Designing a nanobody against a Lysinibacillus DUF2004 protein

The starting design was a 112-residue nanobody set against an acidic face of a DUF2004 domain-containing protein from an unclassified Lysinibacillus. All structures and judgments about binding here came from prediction rather than experiment.

Target sequence, possibly a single domain of the protein: MIPLKNYQFHTSLFGELDVPVDKGLFKNFTITLAGKEIETSLDIFDGILNDDNQAIVQKFLEHIPEMYQKAKSTLFANCHTDSVIAYFIQYVTEVIDEDEDYQKYLLETLSMVAVEEITNEALIDVLEPRCIRISANQLHQLDCVFDFSLDENYSDELLVVYFDENFEVYSISHES

Starting nanobody: EVQLVESGGGLVQAGGSLRLSCVASGIKIKLKKMAWYRQPPGNERDWVATIYRKDLEYADSVKGRFTVSRDNAKNTLYLQMNSLEPEDTATYYCWDKRQKIWGQGTLVTVSS

The two are predicted to dock like this:
């Protein structure tokens, strides 16, 4: 029988975590980011888990505030040129045309009075992180994934930003 | 706080019909992906149907017999179940995937 092993993680975002590793590293917890509580998860199966990866997870956790800012700036800088971001914004435009309650919600959130004032930049600016996940990608490399949305209660559309082990954005997706 | 409350279950004879309701609070279901699942006695929960905006999907076992719908004004999800069979006996749950919230369930028993 392989002995149980615990990984310990610490940051100012959550204090301390002590996570047993049995058949992987799995943990749901809450962090505080910019005064808001964000659901966060570790989801790494034992097939790729090792002591080097424990150090990488700690570094991801320490760099969440920096990755959050980089995610927002990357989305902002590319909101006129990136096809995935454009498709997400097209979705928003369609919903605004179909649903007056959502339109009112967005105008209030944006502090605007008319749909014609809405810009790509304004929409990106009010995107909120809903969850953060540290997991493995298809190449079995660890990543840190931010789910962003404009709302919690109206729509299930997400703009998802993926960070590699160097804390650089490597993918953006539109998911539902 | 988000809550889902199912109702409308009961005992019905094979070939009969029931309509289940799921009243949601704390979310607006109009633009959300909502689903029905069922848990037969002693088994795991099985997917039944999903509604998202104008898109409807059904498990093969219920296709043509069950209809998922919603009433946006009442913020209520429905499952119309026709031509019920004893194999449809289960506790039925509504599900909000994004919020990861289940209702308490409503029991449907189909007698032969």
């Amino acid at each position: 029988m392989i002995p149980l092993k615990n990984y310990q993680f610490h940051t100012s975002l959550f204090g301390e975590l002590d996570v047993p590793v049995d058949k992987g590293l799995f943990k749901n917890f809450t962090i505080t980011l910019a005064g808001k509580e964000i659901e966060t998860s570790l989801d790494i199966f034992d097939g790729i888990l090792n002591d080097d990866n424990q150090a990488i997870v700690q570094k991801f956790l320490e760099h969440i505030p920096e990755m959050y800012q980089k995610a927002k700036s990357t989305l902002f800088a590319n909101c006129h040129t990136d096809s995935v971001i454009a498709y997400f914004i097209q979705y928003v435009t369609e919903v605004i045309d179909e649903d007056e309650d959502y339109q009112k919600y967005l105008l209030e959130t944006l502090s605007m009075v008319a749909v014609e004032e809405i810009t790509n930049e304004a929409l990106i600016d009010v995107l909120e992180p809903r969850c953060i996940r540290i997991s493995a990608n298809q190449l079995h490399q660890l990543d840190c994934v931010f789910d962003f949305s404009l709302d919690e209660n109206y729509s299930d559309e997400l703009l998802v930003v993926y960070f590699d082990e160097n804390f650089e954005v490597y993918s953006i997706s539109h998911e539902s | 706080e988000v809550q889902l409350v199912e109702s409308g279950g009961g005992l019905v004879q094979a070939g009969g019909s029931l309509r289940l309701s799921c009243v949601a609070s704390g979310i607006k279901i109009k633009l959300k992906k909502m689903a029905w699942y069922r848990q037969p006695p002693g088994n795991e929960r099985d997917w039944v149907a999903t509604i998202y905006r104008k898109d409807l999907e059904y498990a093969d076992s219920v296709k043509g017999r069950f209809t998922v719908s919603r009433d946006n004004a009442k913020n209520t999800l429905y499952l119309q179940m026709n031509s019920l069979e004893p194999e449809d006996t289960a506790t039925y749950y509504c599900w909000d995937k994004r919020q990861k919230i289940w209702g308490q369930g409503t029991l449907v028993t189909v007698s032969s």

Residues are numbered sequentially along each chain, not by an antibody scheme, and every mutation is in the binder.

In CDR1, K28, K30 and K32 formed salt bridges with the target's D101, D99 and D156, respectively, while L31 lay against its V95, Y102 and Y154. In CDR2, Y52 hydrogen-bonded to the target's E157, and R53 paired with its E98. In CDR3, R98 and Q99 hydrogen-bonded to the target backbone at D156 and E152.

1. The first variant combined L31Q and R53L. L31 had touched the target's V95, Y102 and Y154, and R53 its Y91 and E98. The variant ranked worse than the start and could not be placed reliably. Making a hydrophobic contact polar or removing a salt bridge could each have been responsible.

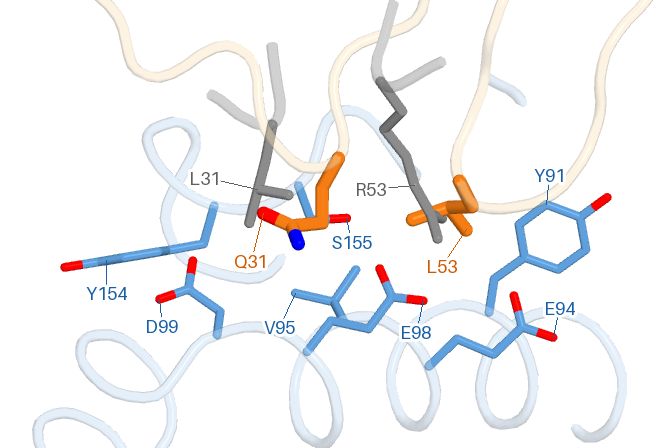
L31Q and R53L near target Y91, V95, E98 and Y154, with old side chains gray, new ones orange and target residues blue. Each close-up shows one of several predicted models, with close polar atoms joined by dashes; the description keeps to bonds found in a majority of the models.

2. Q99K replaced a glutamine that hydrogen-bonded to the backbone of the target's E152. It ranked better and became the current lead. The lysine kept that bond, added a salt bridge to E152 and hydrogen-bonded to the target's N153. A positive charge probably suited this acidic loop.

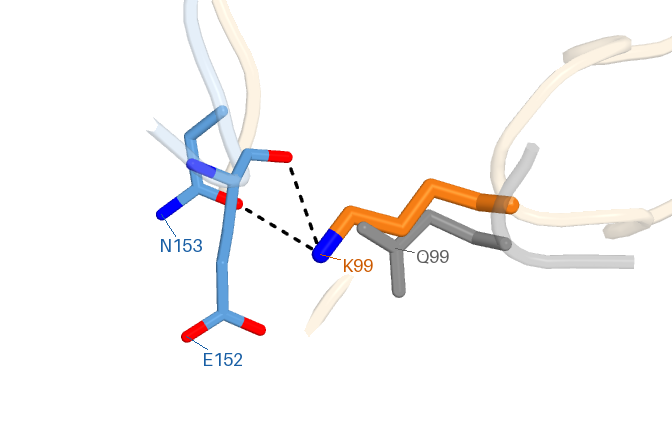
Q99K beside target E152 and N153.

3. D96I and K97N came together. D96 had sat near the like charge of the target's D156, and K97 had hydrogen-bonded to the backbone of its S176. The pair was expected to hurt, and no dependable pose emerged. Any relief from repulsion may have been outweighed by losing the lysine or disturbing CDR3.

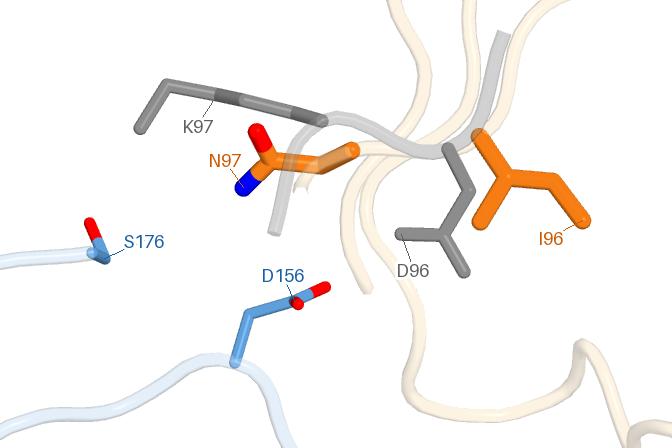
D96I and K97N with target D156 and S176.

4. R98V shortened an arginine that lay against the target's D156 and L158 and hydrogen-bonded to the D156 backbone. This variant ranked far worse, with no trustworthy placement. Valine presumably lacked the reach and the hydrogen-bond donors to stand in for arginine.

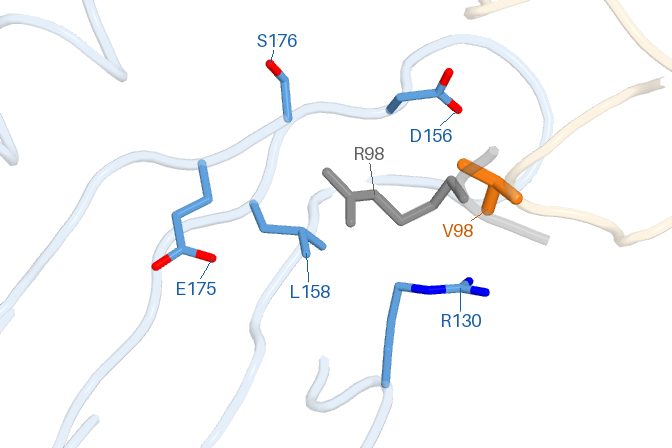
R98V near target D156, L158, E175 and S176.

5. L31T and K32G changed neighbors in CDR1. L31 had contacted the target's V95, D99, Y102 and S155, while K32 touched its S155 and paired with D156. Together the mutations were expected to hurt badly, and the pose was uncertain. Less hydrophobic surface, a missing charge and a looser backbone were all plausible causes.

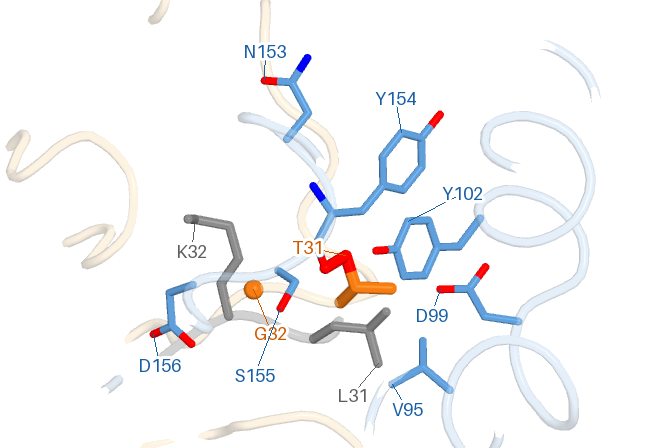
L31T and K32G among target V95, D99, Y102, S155 and D156.

6. K33R and K97R exchanged lysines for arginines. K33 had bonded to the target's D156 through a backbone hydrogen bond, and K97 to the backbone of its S176. The variant ranked better, so both mutations joined Q99K in the current lead. The arginines made the same bonds as before, leaving the gain unexplained by contacts.

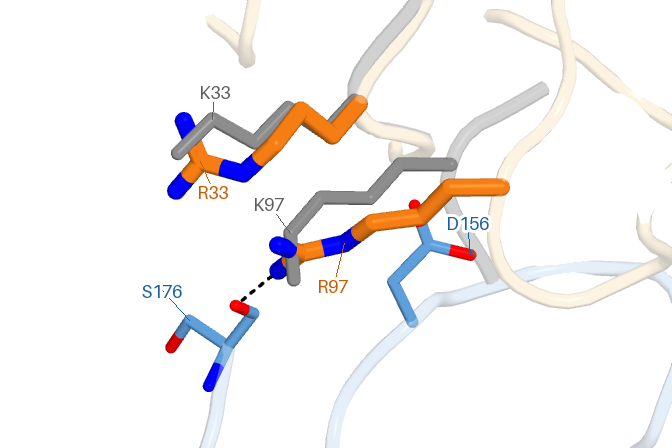
K33R and K97R with target D156 and S176.

7. L31F was paired with E57D. L31 now touched the target's V95, D99 and S155, whereas E57 had no lasting contact. The combination was expected to help, and both mutations were carried forward. F31 rested on the target helix at E94, V95 and E98, and D57 stayed clear. The binder's K28 gained a salt bridge to target D99, and a hydrogen bond to the target's E152 backbone passed from K99 to K32. The broad ring may have fitted the helix well, although its effect was not separated from that of E57D.

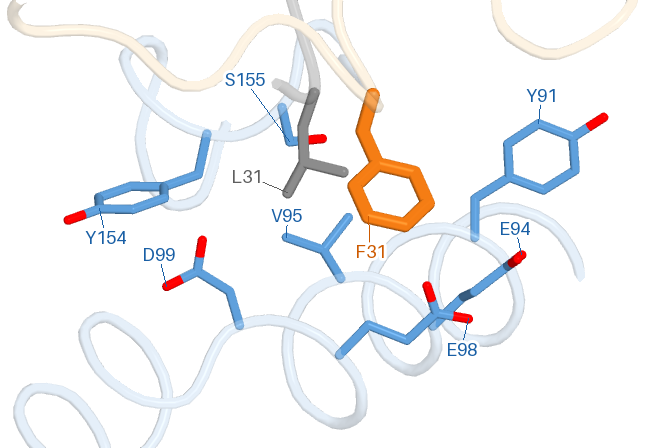
L31F near target E94, V95, E98, D99 and S155.

8. F31Y and Y52F added a hydroxyl to one ring and took it from another. F31 had covered the target's E94, V95 and E98, while Y52 bonded to its E157 and touched S176. The result ranked far worse than the current lead. Y31 hydrogen-bonded to the target's D99 and lay by its Y102 and Y154, and F52 met its Y91. The binder's R53 and K54 gained salt bridges to target E98, but K28 lost those to target D99 and D101. The rearrangement apparently cost more than it returned.

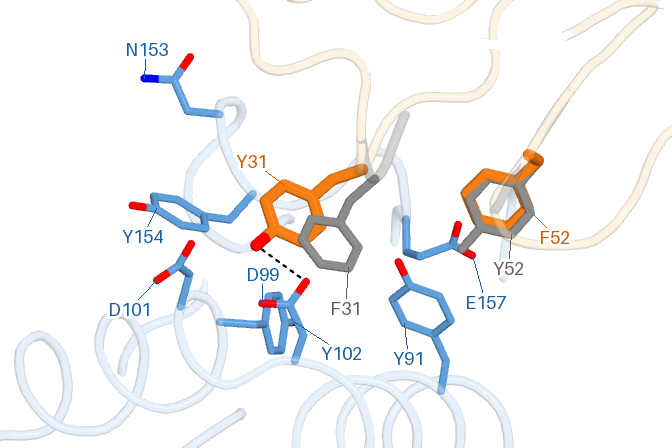
F31Y and Y52F with target Y91, D99, Y102, Y154 and E157, the old binder overlaid on the new pose.

9. Y52L alone replaced the tyrosine that reached the target's E157 and S176. It ranked worse. Leucine only grazed S176 and made no bond to E157. New contacts elsewhere, including a salt bridge from R53 to target E98, seemingly could not make up for the missing ring and hydroxyl.

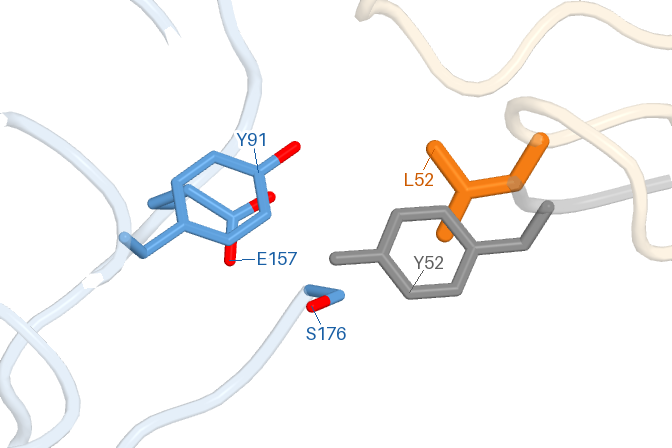
Y52L near target Y91, E157 and S176.

10. F31M put a flexible chain in place of the ring lying on the target's E94, V95 and E98. It was expected to hurt substantially. Methionine retained only the V95 contact, though the binder's K30 gained a hydrogen bond to the target's E98 backbone. Hydrophobicity alone appeared insufficient here, and shape probably mattered too.

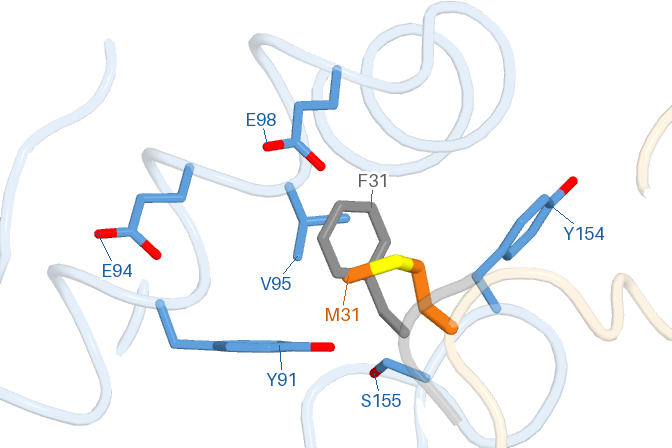
F31M beside target E94, V95 and E98.

11. K28L and R98I made basic positions hydrophobic. K28 had paired with the target's D99 and D101, bonded backbone to backbone with its N153 and touched Y154. R98 had contacted the target's E152, D156 and L158. The variant ranked far worse and had no reliable pose. Losing positive, hydrogen-bonding side chains against an acidic surface was the likely cause, with each mutation's share unknown.

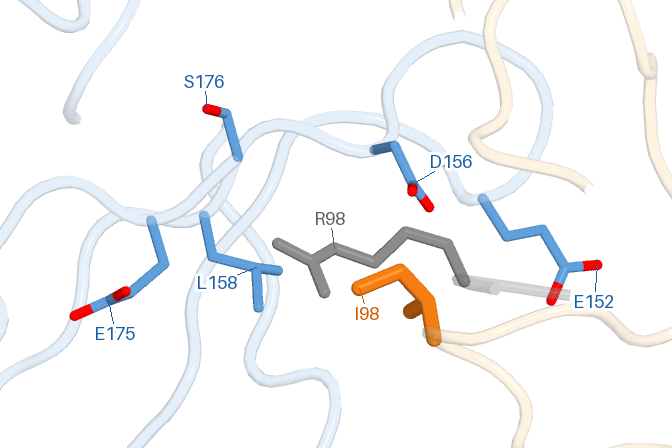
R98I near target E152, D156 and L158.

12. K100R altered a lysine that only brushed the target's E39. It ranked worse, and the current lead stood. The arginine formed a salt bridge with E39, and the binder's K30 and Y52 gained hydrogen bonds, so the contacts did not account for the decline.

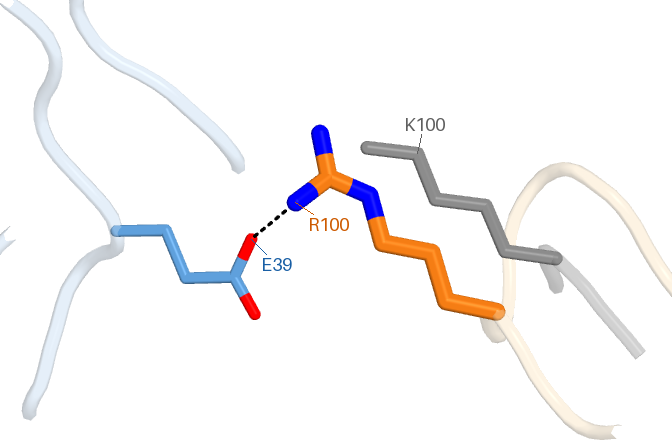
K100R with target E39.

13. K28T and F31R removed the lysine paired with the target's D99 and D101 and the ring over its E94, V95 and E98. They were expected to hurt considerably. T28 kept only the backbone bond to target N153, while R31 touched the target's V95 and S155 and paired with its E98. The binder's K99 formed a salt bridge with target E152, but R97 lost its bond to target S176. The new charge pairs apparently did not replace what was lost.

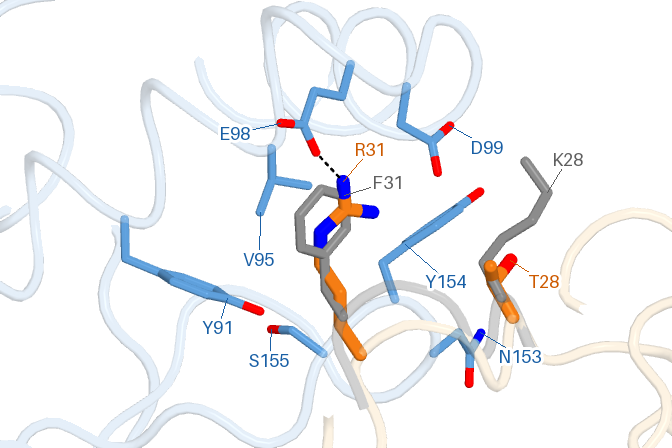
K28T and F31R with target V95, E98, D99, N153 and S155.

14. K28V changed only the lysine that contacted the target's D99, D101, N153 and Y154. It ranked far worse. Valine preserved the N153 backbone bond and the Y154 contact, and the binder's G26 and F31 gained contacts with that same loop. The salt bridges were gone, however, which pointed to lysine's charge and reach as its main contribution.

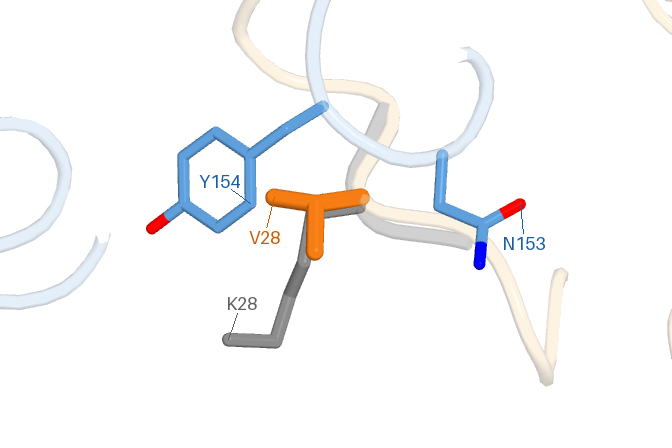
K28V with target N153 and Y154, the old binder overlaid on the new pose.

15. F31S and R98N introduced small polar residues. F31 had lain on the target's E94, V95 and E98, and R98 against its E152, D156 and L158. This pair ranked far worse, and its placement was unreliable. Both side chains were probably too short, consistent with the earlier single mutations at these positions.

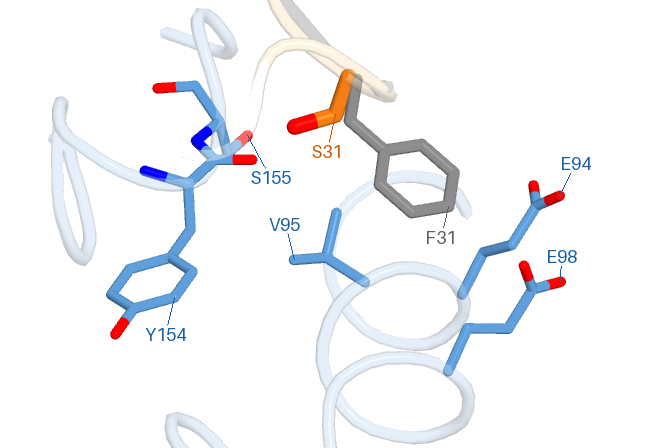
F31S near target E94, V95 and E98, the variant overlaid on the earlier design's pose.

The best design overall was variant 7, carrying L31F, K33R, E57D, K97R and Q99K. It ranked far better than the start, and its predicted interface was moderately confident.

Final nanobody: EVQLVESGGGLVQAGGSLRLSCVASGIKIKFKRMAWYRQPPGNERDWVATIYRKDLDYADSVKGRFTVSRDNAKNTLYLQMNSLEPEDTATYYCWDRRKKIWGQGTLVTVSS

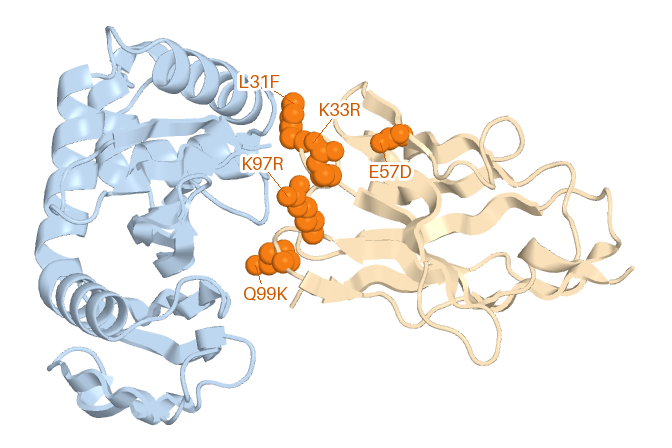
The final complex, with the target pale blue, the binder pale orange and side chains that differ from the start as orange spheres.

For this target, the predictions favored long, positive side chains at particular binder positions: lysine at 28 for the target's D99 and D101, arginine at 98 along its D156 and L158, and lysine at 99 near its E152 and N153. They also favored phenylalanine at 31 on the target helix around V95, and tyrosine at 52 reaching its E157. Support for K32, R33, R53 and R97 was less direct, since none was changed alone.

The predictions argued against short or uncharged replacements at binder positions 28 and 98, and against giving up the ring at 31 or the tyrosine at 52. They also discouraged adding salt bridges for their own sake, since the one from binder position 100 to the target's E39 came with a worse ranking.